# Mutating a nanobody against a staphylococcal Lrp/AsnC regulator

The target was an Lrp/AsnC family transcriptional regulator from Staphylococcus, possibly a single domain of it: MPAVRERINKLKDSGIIKNYTIDIDYSALGYDIDIIIEIVIKNNLYKDFKTFIAEQSHVAFCYRISGDSCFLFKARFKTMQDVETFIDILQKYGHTKTHFIFSETV

The starting nanobody, numbered sequentially like the target, was: QVQLVESGGGSVQAGGSLRLSCAASGSTLLIIYMGWFRQAPGKEREGVAALFAYNGTPYYADSVKGRFTVSLDNAKNTVYLQMNSLKPEDTALYYCAADTNFRPLTIDPENFNYWGQGTQVTVSA

Here is the predicted structure of the unmutated complex.
Amino acid sequence: MPAVRERINKLKDSGIIKNYTIDIDYSALGYDIDIIIEIVIKNNLYKDFKTFIAEQSHVAFCYRISGDSCFLFKARFKTMQDVETFIDILQKYGHTKTHFIFSETV
Amino acid sequence: QVQLVESGGGSVQAGGSLRLSCAASGSTLLIIYMGWFRQAPGKEREGVAALFAYNGTPYYADSVKGRFTVSLDNAKNTVYLQMNSLKPEDTALYYCAADTNFRPLTIDPENFNYWGQGTQVTVSA
């Protein structure tokens, strides 16, 4: 294993490997509801939204996208009440479209 | 960049009332929850009351239900704690706190990431 560790360190030093990650079974942690949210930011609140969403630990990723919406992000929830509450909070930033994820295909 | 400034602390006799205020400034749009905590000498900091910033829905510790009321003035970015029927056991340093991460609402101090410096409340027998 020492030779493998040295090769991994070289890839990190060159910038090819950016980070280590783990794959978590979030359903085992009680997060049974996955949603994709698209949001159209209102009233020049782009910076405020970016700061807000970056602080949300239940958000898996957030991308700025082209097309009719400004951002697309994935969030995980334990209950439908939490989904509704979070969408209500988002209304101060803009208008949302919500997509429930039924299953992961890949 | 959220700053919290408490005011309204003081000394009062048992049975009396006090109203605490906490003015929020800076990036106040980030605030999801605001709440009140207290710490008596030699004790751990404990939650007193909290609310959702977007609609004012409150949550209270059992020890203060019916005596304390938390409320929010969105126009002033200010949360209040109305404390009635005060007891000597309510003597503590009272802190305002805010949380900017969405999670199940609790009054656990570890869930709040912005804190004021505190205001002293002293209730004499």

All structures and binding outcomes described here were predicted by computation, and none was measured.

1. The first design changed the nanobody's CDR3, F to V at position 102 and N to S at position 113, and scored far below its parent, the starting sequence. No reliable binding mode emerged. F102 had nestled among target H58, F77, D82, T85, F86 and I89, whereas N113 had made no lasting contact. Valine was probably too small for this largely hydrophobic pocket, although neither mutation was tested alone.

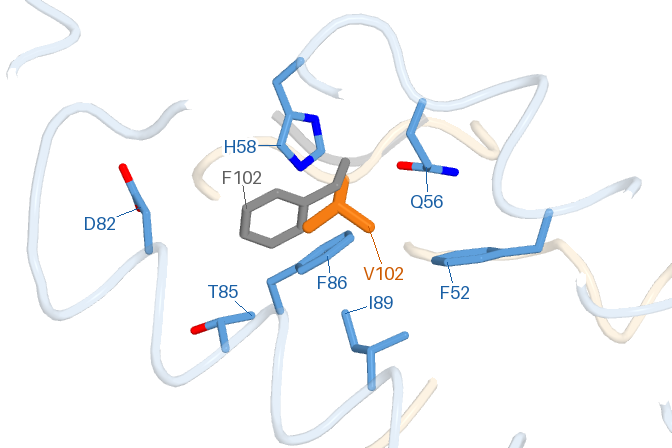
F to V at position 102, with the old side chain gray, the new one orange, and target residues including H58, F86 and I89 blue. Dashes in these pictures mark polar contacts in a single prediction; the discussion ignores those that don't recur across predictions.

2. Mutating I to V at position 32 in CDR1 and Y to H at position 54 in CDR2 gave a predicted gain. V32 still rested against target F52, while H54 kept the tyrosine's contacts with target D88 and I89 but lost T85. Elsewhere, binder L29 gained packing against target Y93, and binder N101 against target Q56. The smaller side chains may have let the loops settle more closely. Both mutations were carried into the new parent.

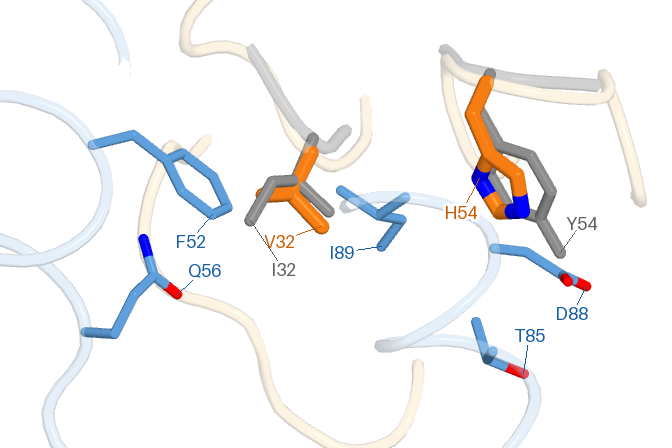
I to V at position 32 and Y to H at position 54, with target F52, D88 and I89.

3. Changing F to Y at both positions 52 and 102 left predicted affinity about the same, and the parent was kept. Binder Y52, in CDR2, lay against target T85 as before. Y102 gained a hydrogen bond to target D82 but lost contact with F77, so polar gain and hydrophobic loss may have balanced.

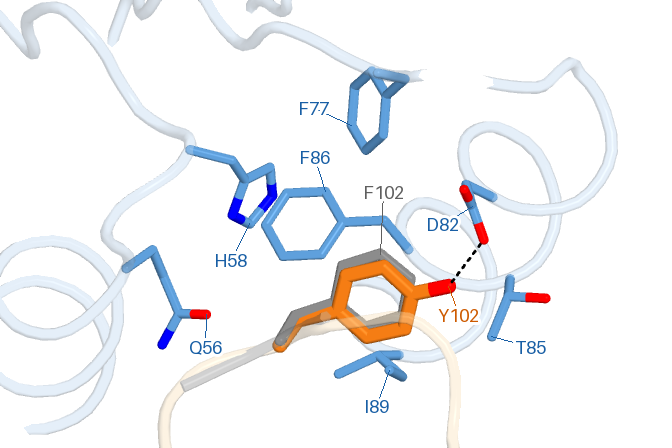
F to Y at position 102, with target F77, D82 and F86.

4. The predicted effect of L to R at position 30 with V to A at position 32 was strongly negative. The nanobody could no longer be placed with confidence. In the parent, both CDR1 side chains had covered F52 on a target helix, with L30 also reaching T51. Adding a charge and shortening its neighbor plausibly left that aromatic ring poorly covered.

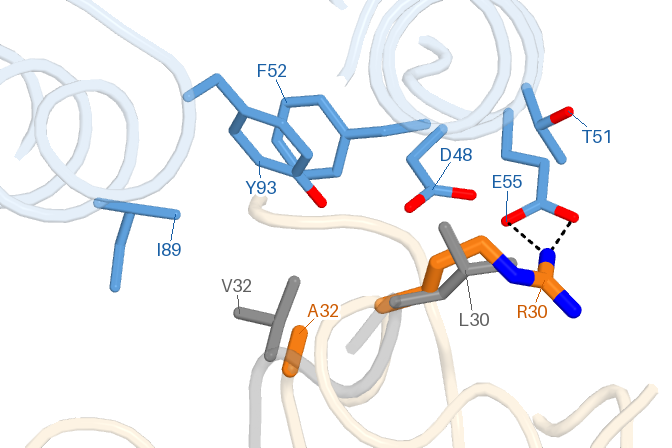
L to R at position 30 and V to A at position 32, with target T51, F52 and E55.

5. V to E at position 32 and F to L at position 52 were together computed to be highly unfavorable, and gave no dependable complex. Glutamate would have put a carboxylate beside the target's nonpolar F52, and leucine removed the binder ring that had met target T85. Either could account for the loss.

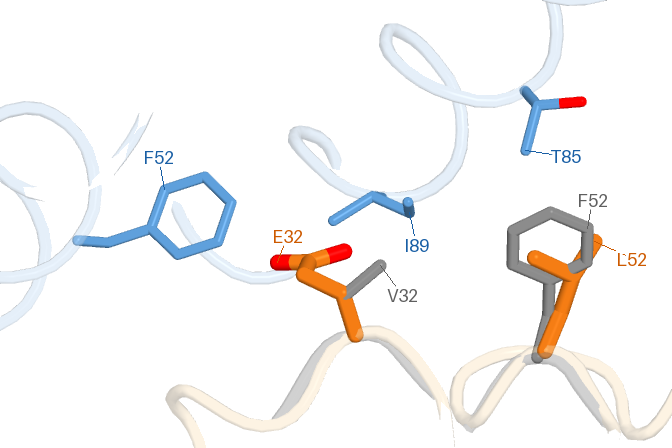
V to E at position 32 and F to L at position 52, laid onto the parent's pose, with target F52, T85 and I89.

6. A design with L to R at position 30 and N to R at position 101 scored level with the parent and was not adopted. R30 preserved the packing against target T51 and F52 and added a salt bridge to E55. In CDR3, R101 gave up the asparagine's hydrogen bonds to target S57 and only grazed E55 and Q56. Since R30 was tolerated here, alanine became the likelier culprit in design 4.

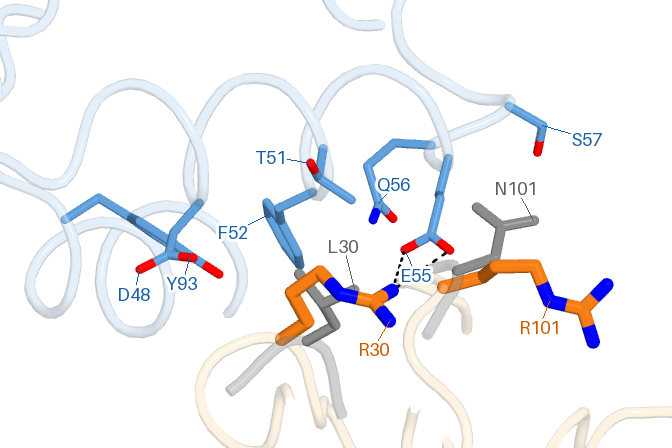
L to R at position 30 and N to R at position 101, with target F52, E55 and S57.

7. Predicted affinity was much lower after mutating L to N at position 29 and N to Q at position 101. L29, in CDR1, had lain against target D48, K92 and Y93. Asparagine hydrogen-bonded to D48, and through its backbone to K92 and Y93, but lost that packing. Q101 still bonded to target S57, though no longer to its backbone, and left Q56. The new polar contacts apparently could not replace what was lost.

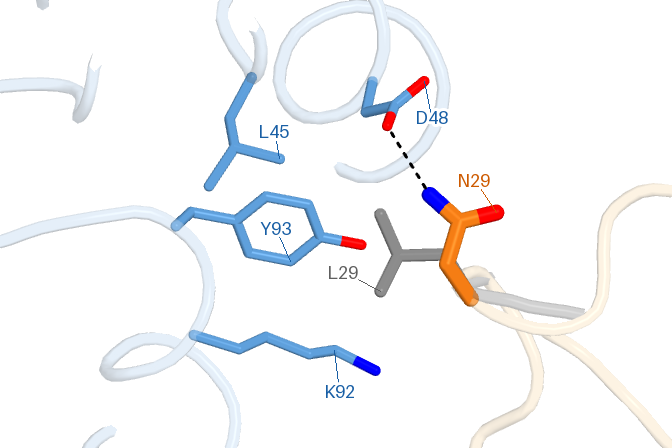
L to N at position 29, with target D48, K92 and Y93.

8. L to G at position 29 with L to V at position 30 produced a large predicted loss. G29 offered only backbone hydrogen bonds to target K92 and Y93, and V30 reached target F52 but not T51. New CDR3 contacts with target S57 and H58 did not compensate, suggesting that nonpolar bulk in CDR1 mattered.

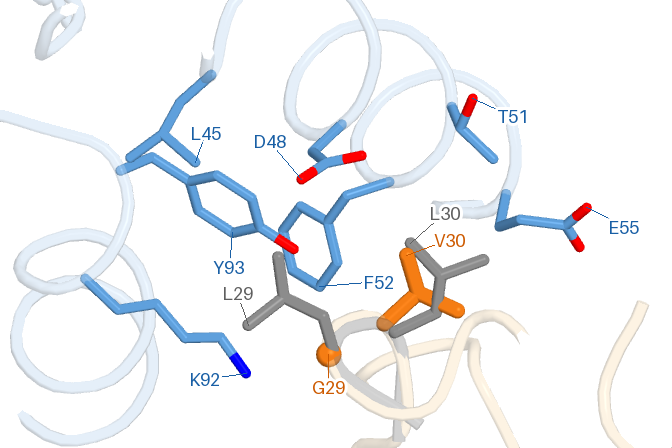
L to G at position 29 and L to V at position 30, with target T51, F52, K92 and Y93.

9. With V to S at position 32 and F to Y at position 102, the design scored far below the parent. Its placement on the target was uncertain. Y102 had been tolerated in design 3, so suspicion fell on serine, a small, polar substitute for the valine against target F52.

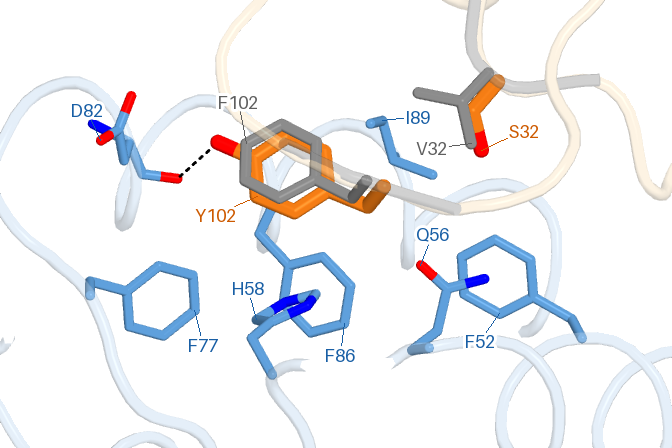
V to S at position 32 and F to Y at position 102, with target F52, D82 and F86.

10. Pairing V to A at position 32 with F to W at position 102 had a strongly negative predicted effect, and no convincing complex was found. Alanine may have fallen short of target F52, while the larger tryptophan may have crowded the pocket around target F86 and I89.

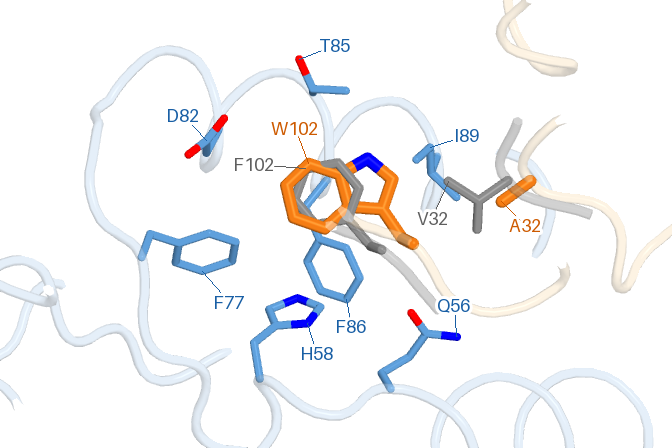
V to A at position 32 and F to W at position 102, with target F77, F86 and I89.

11. In CDR3, T to Q at position 100 and P to R at position 104 were computed to be very unfavorable. Q100 retained the backbone hydrogen bond to target Q56 but lost the threonine's bond to E55. P104 had leaned on target D82, whereas arginine found no stable partner, despite its complementary charge. Removing proline may also have loosened the loop.

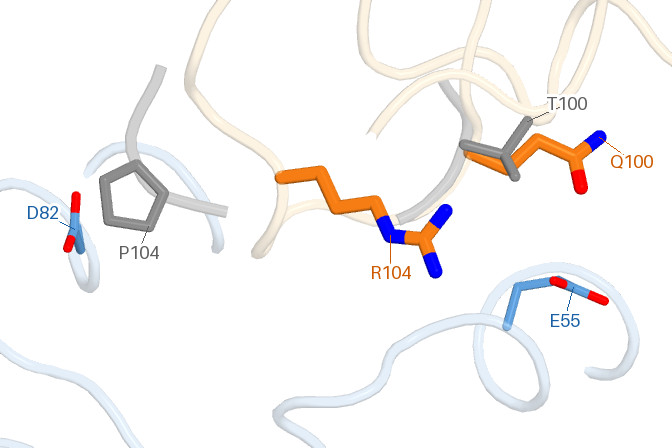
T to Q at position 100 and P to R at position 104, with target E55 and D82.

12. A large predicted loss followed L to V at position 30 and N to T at position 101. The modelled complex was too uncertain for its contacts to explain why. Valine had missed target T51 in design 8, and threonine may have been unable to reproduce the asparagine's bonds to target S57.

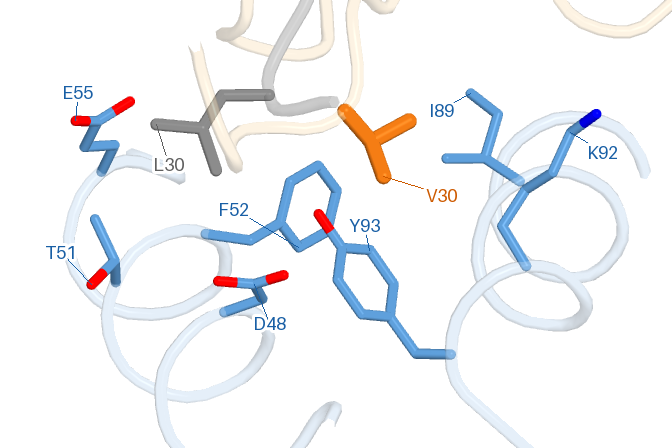
L to V at position 30, with target T51 and F52.

13. F to M at position 102 with P to V at position 104 lowered predicted affinity. Methionine still met target D82, T85, F86 and I89 and added a backbone hydrogen bond to H58, but no longer packed against H58 or F77. V104 lost the proline's contact with target D82. The penalty was milder than in design 1, perhaps because a long, flexible side chain could partly fill the pocket.

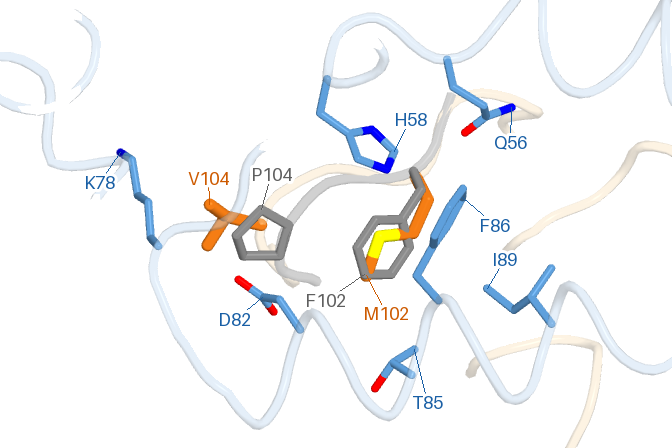
F to M at position 102 and P to V at position 104, with target H58, D82 and F86.

14. Combining F to Y at position 52 with N to R at position 101 was computed to be favorable, and this design became the parent. Binder Y52 kept the contact with target T85, while R101 lost the hydrogen bonds to target S57 and merely brushed E55 and Q56. These contacts did not explain the gain. Each mutation had earlier appeared in a neutral pair, so neither could be credited alone.

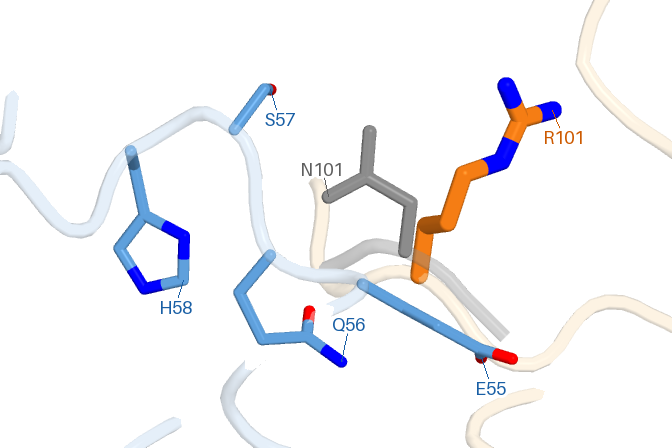
N to R at position 101, with target E55, Q56 and S57.

15. The design carrying L to I at position 30 and F to L at position 102 scored far below the new parent and had no well-defined binding mode. Both mutations preserved hydrophobicity, so shape was the likely problem. Isoleucine branches nearer the backbone, which may have suited target T51 and F52 poorly, and leucine lacked the ring that had filled the pocket.

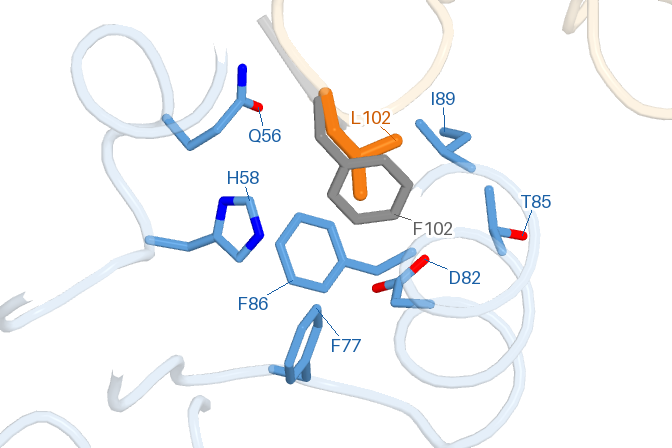
F to L at position 102, with target H58, F77 and F86.

16. R to I at position 101 with F to L at position 102 gave much lower predicted affinity. I101 settled against target E55, placing a nonpolar group by an acidic one. L102 held on to target Q56, H58, F86 and I89 but lost F77, D82 and T85. An underfilled pocket would fit both this result and that of design 15.

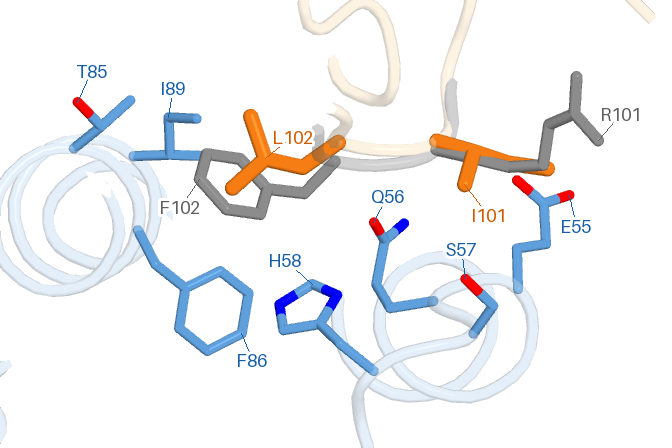
R to I at position 101 and F to L at position 102, with target E55, H58, F86 and I89.

Design 14 was the best overall, carrying V32, Y52, H54 and R101. It scored far above the start, and its interface was predicted with moderate confidence. Its sequence was: QVQLVESGGGSVQAGGSLRLSCAASGSTLLIVYMGWFRQAPGKEREGVAALYAHNGTPYYADSVKGRFTVSLDNAKNTVYLQMNSLKPEDTALYYCAADTRFRPLTIDPENFNYWGQGTQVTVSA

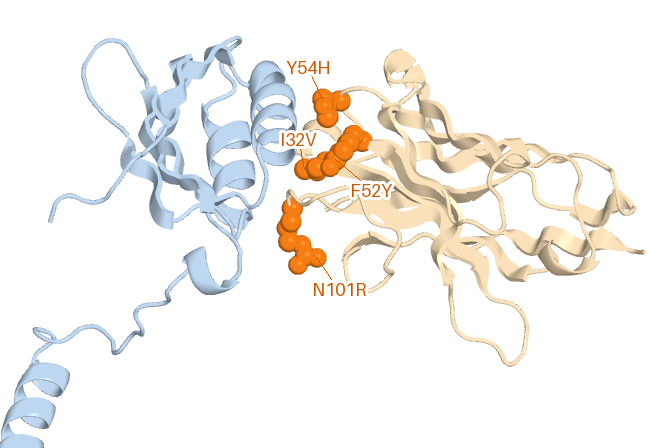
The whole final complex, with the target pale blue, the binder pale orange and the side chains that differ from the start as orange spheres.

Because mutations came in pairs, preferences at single positions remain inferences. The predictions favor phenylalanine at binder position 102, in the target pocket lined by H58, F77, F86 and I89, with tyrosine tolerated. In CDR1 they favor leucine at 29 against target L45, D48, K92 and Y93, and cover for target F52 from leucine or possibly arginine at 30 and valine or isoleucine at 32. Support comes from an aromatic ring at 52 against target T85, histidine at 54 against D88 and I89, threonine at 100 bonding to E55 and Q56, and proline at 104. Position 101 accepts asparagine or arginine. The predictions argue against aliphatic residues or possibly tryptophan at 102, tiny or polar residues at 29 and 32, and beta-branched residues at 30.